# Mutations in a minibinder against a bacterial HXXEE domain-containing protein

Target, a bacterial HXXEE domain-containing protein: MAADWKKHVLMNGIWLTFPALIWNIIFTSRLPAQFLPESFWKDIPVMVQHGENILRAFAFAMPAFFTLTSPASGRQGWVWYIAGTLVYFVSWLPLLFAPGSAWSTSMVGFMAPAYTPLIWLVGIGLLGTEFYFPLRYRPVYYIAPAVLFTIFHCTHVAIVYLRHF

Starting binder: SKLEKMFELFLLFVRAQYQIKKTYQKEAQKIAKEADDADDDDKKKAKKKARKLMLTAIIKQLATGAIVAKGIVKVAND

The predicted pose of the binder on its target:
């Protein structure tokens, strides 16, 4: 008898975090100067740093503890996730290839890679069906912390923006 | 390779999570069956036992998750 746990490897939520991670790895060498670690984290309030990092760890680790919905019943979650991922990837392009443009130097444009991930994080939360924990999964358990993460992350990026512009 | 070791740790993590959940489900069902035939005092004891069982399973899942995560980070840094 094949072990049922192996299907939970294929349907594990952690796989949905990989496109953003792979994208970040590929484009690390082209990051604008403001996003390099020595500049990005400089003089950021300790509360903002800790809140952001704790919530980031949750947002990127928690999907490992739940199973994704079947494709047939997950249409809304997939729309949020795919659309959000595409918007997120596109949001980086002006900052990577046209950093002097009006868009890239505006606050809304500079911050787009910070606020657009919420869209695909909501998608991940909607695609979860079952915790490995002996608790009933509800999308709000993931989405509410993801919103908090976005608030902290956007606060961080706003500080970086105002320091340089 | 590092990727093979990290994937093996992930497989161990998923297997452990699933096994802890299945053990919990089996024991919780057994407690529920015993409570059907019980008086009020024994039903109260059964509810307390089930809650303790649930918390124990969650603690095991978090602990095994932390151990595997630490192992993955160590492999990635080597």
């Amino acid at each position: 008898m094949a072990a049922d746990w192996k299907k939970h490897v294929l349907m594990n939520g952690i796989w949905l975090t990989f496109p953003a991670l792979i994208w970040n790895i590929i484009f690390t060498s082209r990051l604008p100067a403001q996003f390099l670690p020595e500049s990005f984290w400089k003089d950021i309030p300790v509360m903002v740093q800790h809140g952001e990092n704790i919530l980031r760890a949750f947002a990127f680790a928690m999907p490992a503890f739940f199973t994704l919905t079947s494709p047939a019943s997950g249409r809304q979650g997939w729309v949020w996730y795919i659309a959000g991922t595409l918007v997120y990837f596109v949001s980086w392009l002006p900052l990577l290839f046209a950093p002097g443009s009006a868009w890239s130097t505006s606050m809304v444009g500079f911050m787009a890679p910070a606020y657009t991930p919420l869209i695909w994080l909501v998608g991940i939360g909607l695609l979860g069906t079952e915790f490995y924990f002996p608790l009933r999964y509800r999308p709000v358990y993931y989405i509410a912390p993801a919103v908090l993460f976005t608030i902290f992350h956007c606060t961080h990026v706003a500080i970086v923006y105002l320091r340089h512009f | 390779s590092k990727l093979e070791k990290m994937f093996e740790l992930f497989l161990l993590f998923v297997r452990a999570q699933y096994q802890i959940k299945k053990t919990y489900q089996k024991e919780a069902q057994k407690i529920a069956k015993e409570a059907d035939d019980a008086d009020d005092d024994d039903k109260k004891k059964a509810k307390k036992k089930a809650r303790k069982l649930m918390l124990t399973a969650i603690i095991k899942q978090l602990a095994t998750g932390a151990i595997v995560a630490k192992g993955i980070v160590k492999v990635a840094n080597d």

Every structure and binding outcome here comes from computational prediction, and none has been measured.

1. With the starting binder as the baseline, what happens to predicted binding if we go with M54L, Q61N and G65F? It improves. On binder helix 2, G65 only grazes target F65, whereas the new phenylalanine lies against target A61, A64 and F65. L54 extends the methionine's contact with target P134 to F133 and L135. N61 keeps the hydrogen bond to the target Y132 backbone and trades target F133 for F65. Broader nonpolar coverage probably helps, though no single mutation can take the credit. This candidate becomes the baseline.

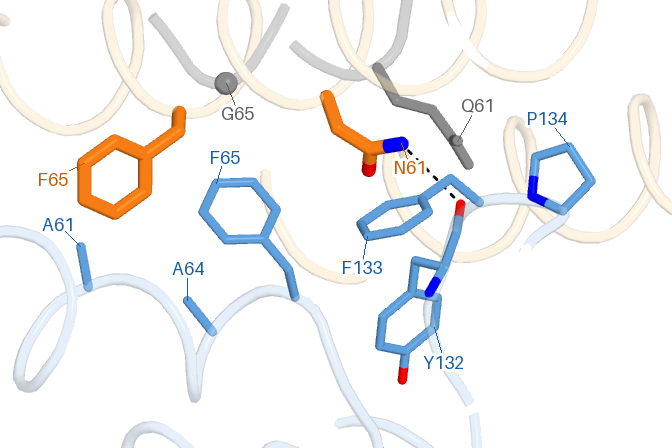
Q61N and G65F near target A61, A64, F65 and Y132, with old side chains in gray, new ones in orange and target residues in blue. Only one of the repeated predictions is pictured each time, with dashes for its possible hydrogen bonds; the description keeps to bonds found in a majority of the models.

2. Would swapping the baseline for the F10L candidate improve predicted binding? No, it is a large setback. F10, on binder helix 1, rests against target N12, I14 and W15, and with leucine there the binder cannot be placed reliably. Leucine is also hydrophobic, so the ring's size and flat face may be what this patch favors. F10 stays.

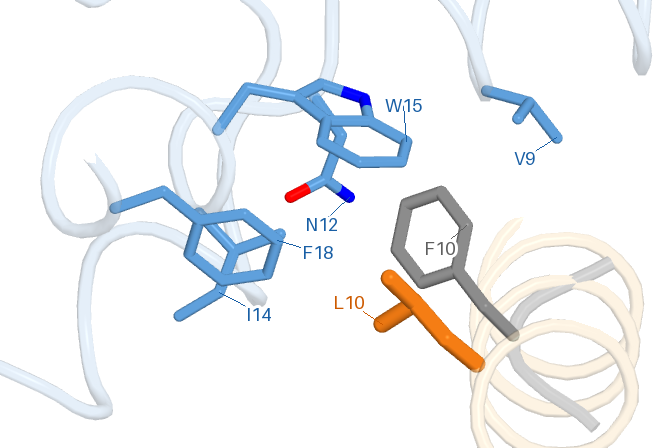
F10L beside target V9, N12, I14, W15 and F18.

3. Does combining L11F, A57G and F65L raise, lower or preserve predicted binding? It lowers it sharply. Binder L11 touches target W5 and V9, but F11 holds only V9. G57 loses alanine's contacts with target F133 and P134, and L65 keeps target F65 while giving up A61 and A64. Thinner packing is a plausible cause, and glycine may also loosen helix 2, but the effects cannot be separated. The baseline stands.

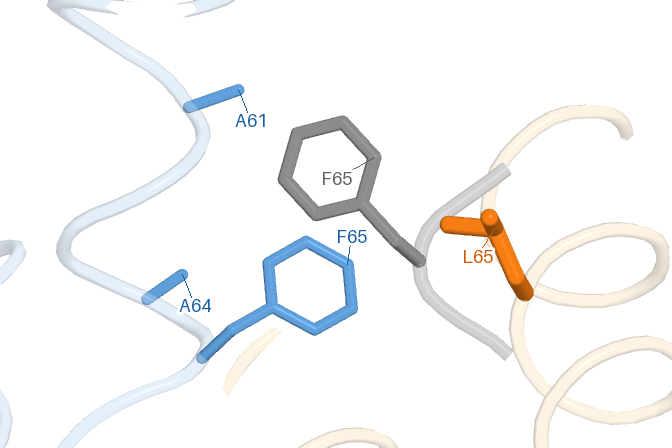
Binder F65L beside target A61, A64 and F65.

4. Is there any predicted binding benefit from V14T, R15D and F65W? None, as the set is a serious liability. In the baseline, binder V14 meets target H8 and V9, R15 meets target W5, and binder F65 covers target A61, A64 and F65. The candidate has no dependable bound arrangement. Added polarity, a reversed charge or a bulkier ring could each be responsible, and none is kept.

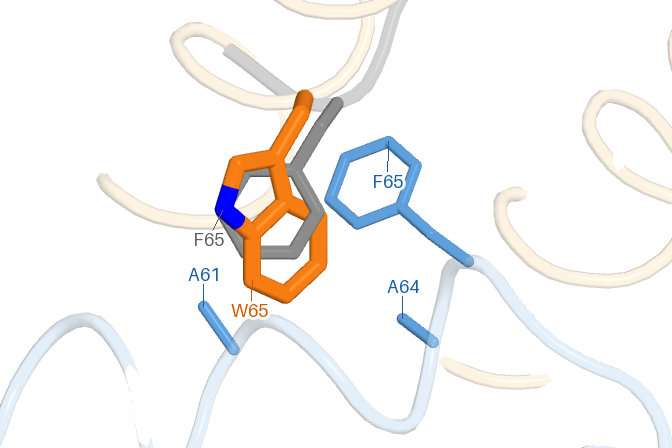
Binder F65W beside target A61, A64 and F65.

5. Would Y18H be a gain or a loss for predicted binding? A large loss. Y18, on binder helix 1, lies across target D4, W5 and H8. Histidine keeps D4 and W5 and forms a hydrogen bond to D4, but no longer reaches H8. Binder F65 also loses target A64. The new bond apparently does not make up for the larger ring's coverage, so Y18 remains.

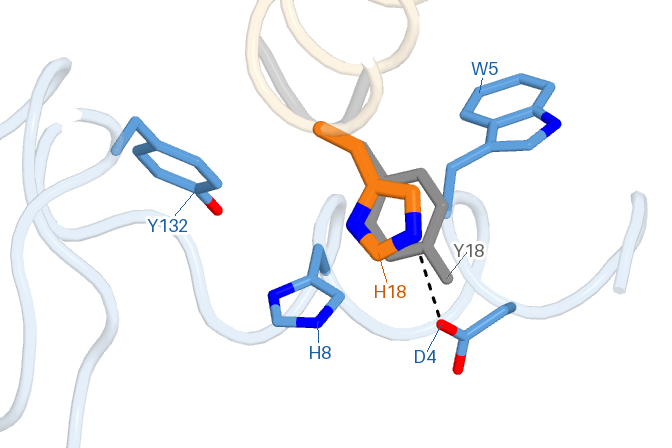
Y18H with target D4, W5, H8 and Y132.

6. What happens to modelled binding with F10Q, R15W and L53D? It gets much weaker. The original binder residues touch target N12, I14 and W15 (F10), W5 (R15) and P134 (L53), while the candidate yields no trustworthy placement. Losing the F10 ring may be enough, as candidate 2 suggests, although a bulky tryptophan or a charge beside the target proline could contribute. The baseline is unchanged.

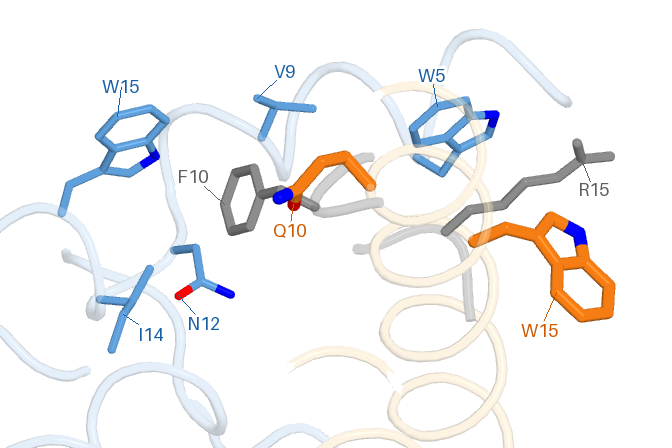
F10Q and R15W overlaid on the baseline pose, with target W5, V9, N12, I14 and W15.

7. Would replacing the baseline with the R15V, L53M and F65A candidate improve predicted binding? No, it is a major setback. The binder adopts a different pose, in which V15 and M53 have no consistent partners, where R15 and L53 touch target W5 and P134, respectively. Binder A65 meets target F18 instead of the A61, A64 and F65 patch. Removing the ring may release an anchor for helix 2, though the other mutations cloud that reading. The candidate is dropped.

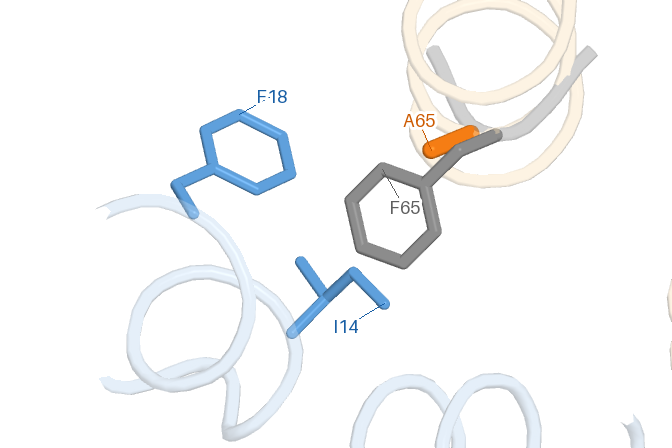
Binder F65A near target I14 and F18, with the baseline binder overlaid on the candidate's pose.

8. Do F10L, L11E and Q17E bring any predicted binding benefit? None, they are a liability. Binder L10 keeps target I14 and W15 but exchanges N12 for V9. E11 still touches target W5 and V9, now placing a charge against nonpolar groups. E17 stays by target F65 and Y132 but loses glutamine's hydrogen bond to the target A64 backbone, probably because a carboxylate cannot donate one. The contacts do not explain why this set suffers less than F10L alone. The baseline holds.

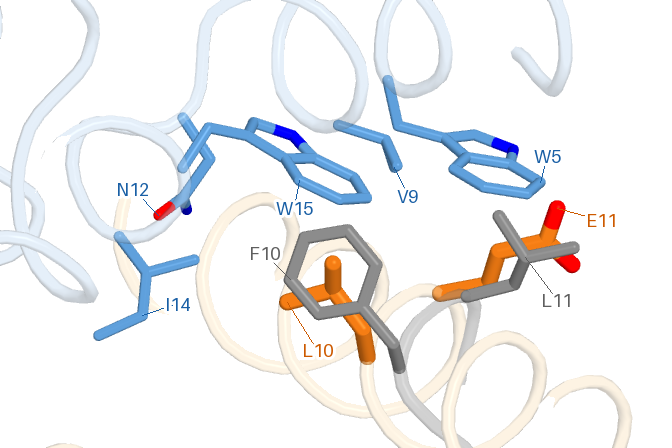
F10L and L11E with target W5, V9, N12, I14 and W15.

9. Does L62E raise, lower or preserve computed binding? It lowers it greatly. L62, on binder helix 2, leans on target F65, and with glutamate there the model finds no reliable complex. A likely reason is the cost of stripping water from a negative charge beside a nonpolar ring. L62 is retained.

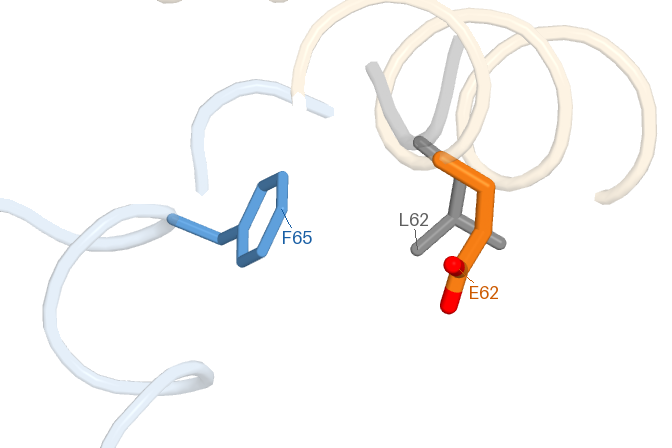
L62E overlaid on the baseline pose, next to target F65.

10. Would F13Y be a gain or a loss for predicted binding? A gain. F13, on binder helix 1, sits against target A64. Tyrosine preserves that contact and adds a hydrogen bond to the A64 backbone. Elsewhere, binder F7 picks up target V9 and N61 picks up target F133. The hydroxyl seems to add a polar attachment at no cost to the ring's packing. F13Y joins the baseline.

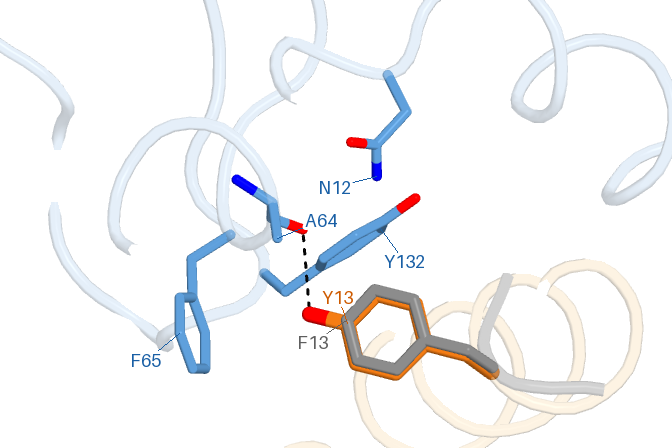
F13Y with target N12, A64, F65 and Y132.

11. What happens to predicted binding if we go with V14A? It becomes far weaker. V14, on binder helix 1, nestles among target W5, H8 and V9, and the alanine candidate cannot be positioned with confidence. Alanine generally suits a helix better than valine, so the loss more likely reflects a gap at the interface than a damaged helix. V14 stays.

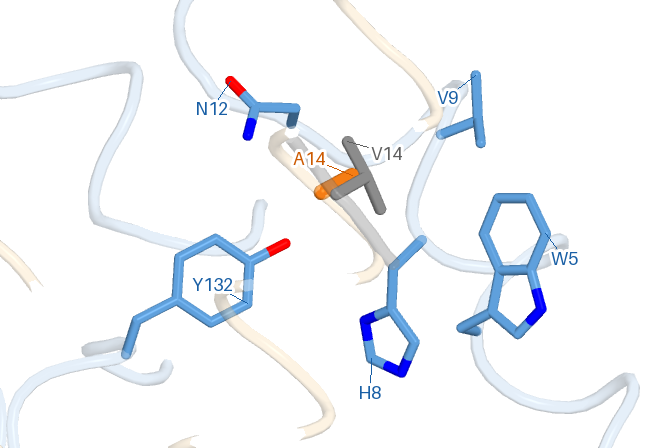
V14A overlaid on the baseline pose, with target W5, H8, V9, N12 and Y132.

12. Would swapping the baseline for the Q25K candidate improve predicted binding? Yes, it is an improvement. Q25, on binder helix 1, makes no lasting contact with the target. Lysine lies along target E130 and P134, forms a salt bridge with E130 and donates a hydrogen bond to the target F131 backbone. Its length and positive tip appear well matched to this acidic site, which binder K21 already engages. Q25K is carried forward.

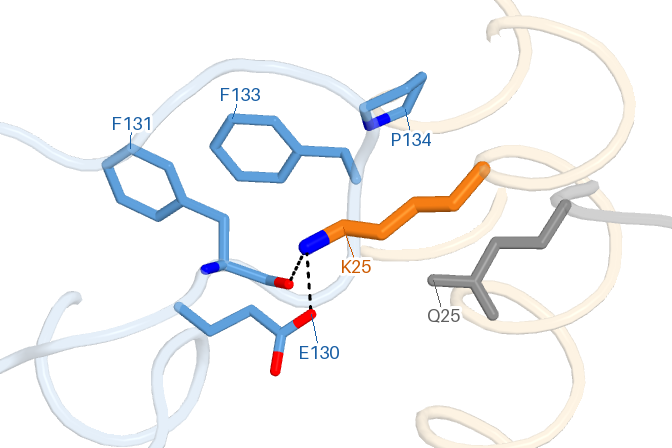
Q25K with target E130, F131, F133 and P134.

13. Is R15L expected to raise, lower or preserve binding? It is expected to lower it substantially. Leucine touches target W5, as arginine does, but the binder shifts. Binder K21 loses its packing against target E130 and Y132, and F7 loses target V9. Arginine's length or charge may help set the position of helix 1, though the local contact does not show how. R15 is kept.

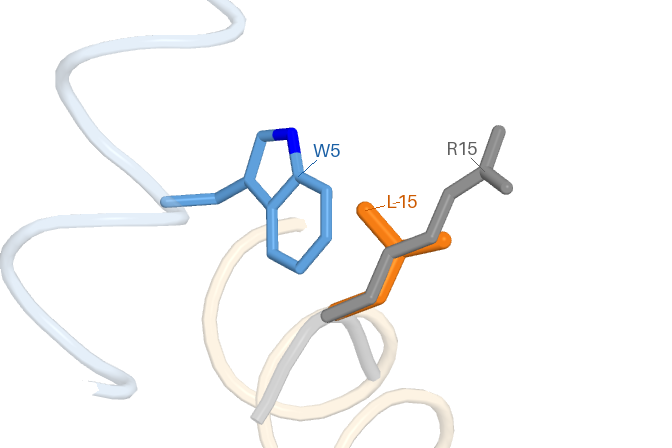
R15L next to target W5.

14. Any predicted binding benefit from V14N? None, it is a severe liability. Of valine's target partners W5, H8 and V9, asparagine keeps only V9, while adding a hydrogen bond to target N12. Binder F7 loses target V9 and W15, and N61 loses its bond to the target Y132 backbone. Together with V14A, this suggests that the site needs both enough bulk and nonpolar character. The baseline keeps V14.

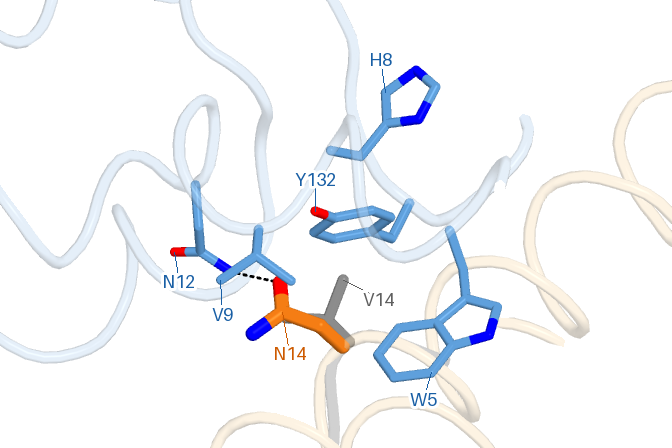
V14N with target W5, H8, V9, N12 and Y132.

15. Would Y13H be a gain or a loss for modelled binding? A heavy loss. Like tyrosine, histidine touches target A64 and bonds to its backbone, and both it and binder Q17 gain contact with target F65. The local contacts therefore do not explain the result. Farther off, binder F7 loses target V9, and K25 loses its packing and salt bridge with target E130, perhaps because the shorter ring seats helix 1 less well. Y13 remains.

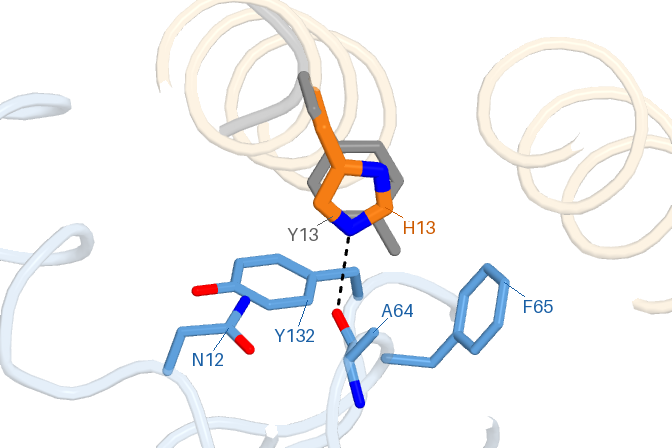
Y13H with target N12, A64, F65 and Y132.

16. What happens to predicted binding with L11Y, L54I and L62A? It weakens greatly. Binder Y11 adds target K6 to leucine's contacts with W5 and V9. However, I54 loses target F133 while keeping P134 and L135, and A62 scarcely reaches target F65, on which L62 rests. Binder K25 also loses its links to target E130 and F131. These losses probably outweigh the added contact, but no one mutation can be blamed. The baseline stands.

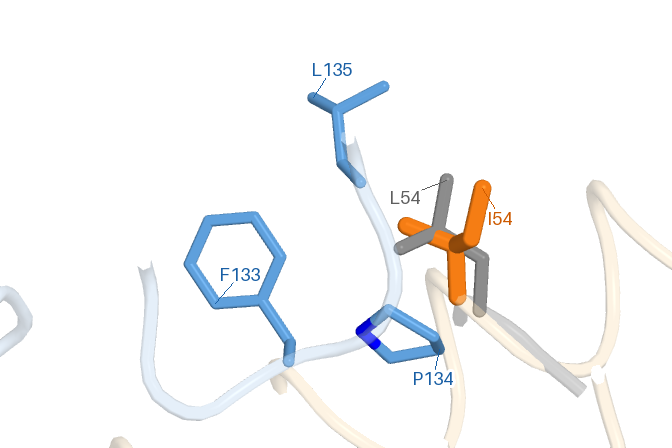
L54I with target F133, P134 and L135.

17. Would trading the baseline for the I58V candidate improve predicted binding? No, it is a lateral change. On binder helix 2, either side chain touches target F133, although binder F65 loses target A61 in the candidate. Valine is a slightly smaller branched hydrophobic residue, and isoleucine's extra carbon seems to matter little here. With no clear advantage to switching, I58 stays.

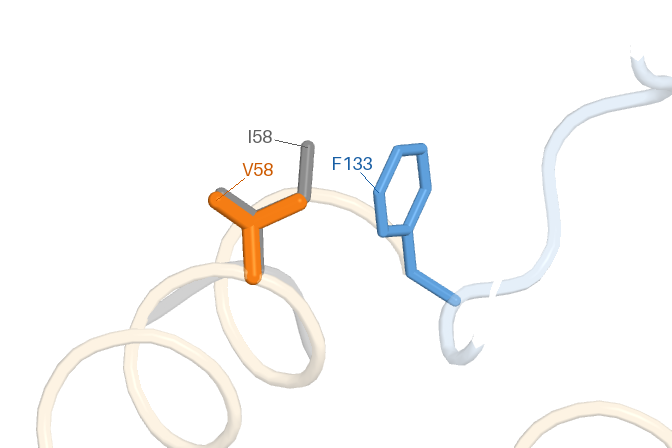
I58V next to target F133.

18. Is there any predicted binding benefit from R15F? None, it is a major liability. Phenylalanine maintains arginine's contact with target W5, yet the binder moves. Binder Y18 loses target D4, and K21 no longer packs against target E130 and Y132. As with R15L, simply touching W5 with a hydrophobic group appears insufficient to hold the pose. R15 is retained.

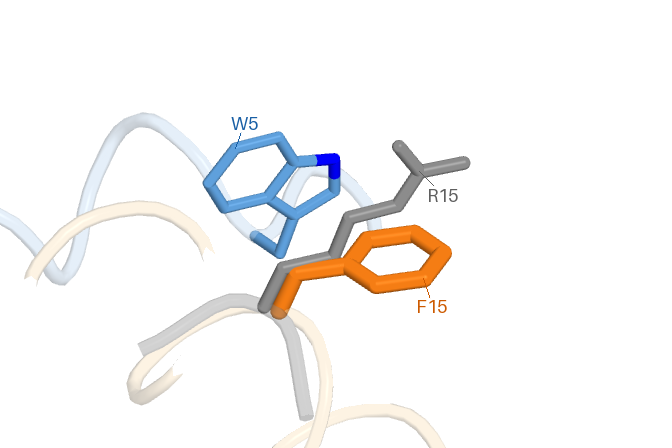
R15F next to target W5.

The best design overall is candidate 12, which carries F13Y, Q25K, M54L, Q61N and G65F. It is predicted to bind far better than the starting binder, and its interface is modelled with confidence.

Final binder: SKLEKMFELFLLYVRAQYQIKKTYKKEAQKIAKEADDADDDDKKKAKKKARKLLLTAIIKNLATFAIVAKGIVKVAND

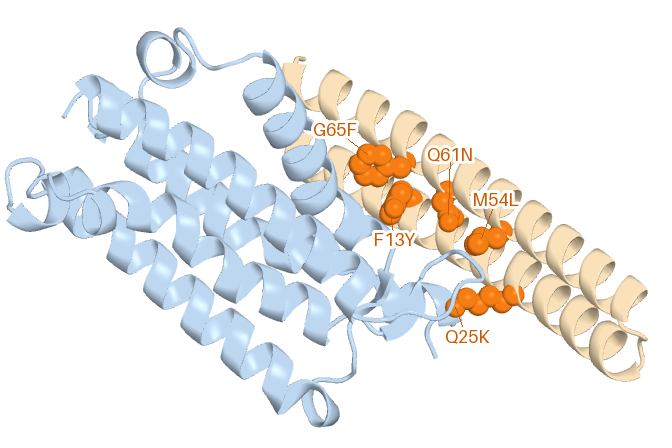
The whole final complex, with the target in pale blue, the binder in pale orange and side chains that differ from the start as orange spheres.

What does this target want from a binder? Against the target's W5, H8, V9, I14 and W15 surface, the predictions favor closely fitted side chains on binder helix 1: phenylalanine at 10, valine at 14, arginine at 15 and tyrosine at 18, with F7 and L11 packing alongside. They also favor polar groups that add bonds without sacrificing packing, namely tyrosine at binder 13 for the target A64 backbone and lysine at 25, alongside K21, for target E130.

On binder helix 2, the predictions favor mostly nonpolar coverage. Binder F65 spans target A61, A64 and F65, L54 meets the target's F133 to L135 loop, and N61 bonds to the target Y132 backbone, although their benefit is seen only as a group. Leucine suits binder 62, and 58 accepts isoleucine or valine.

The predictions argue against shrinking the rings at binder 13 and 18, replacing F10 with leucine, making 14 smaller or polar, exchanging R15 for a hydrophobic residue, or putting a negative charge at 62. An added hydrogen bond does not rescue predicted binding where it displaces close packing, as at 14 and 18.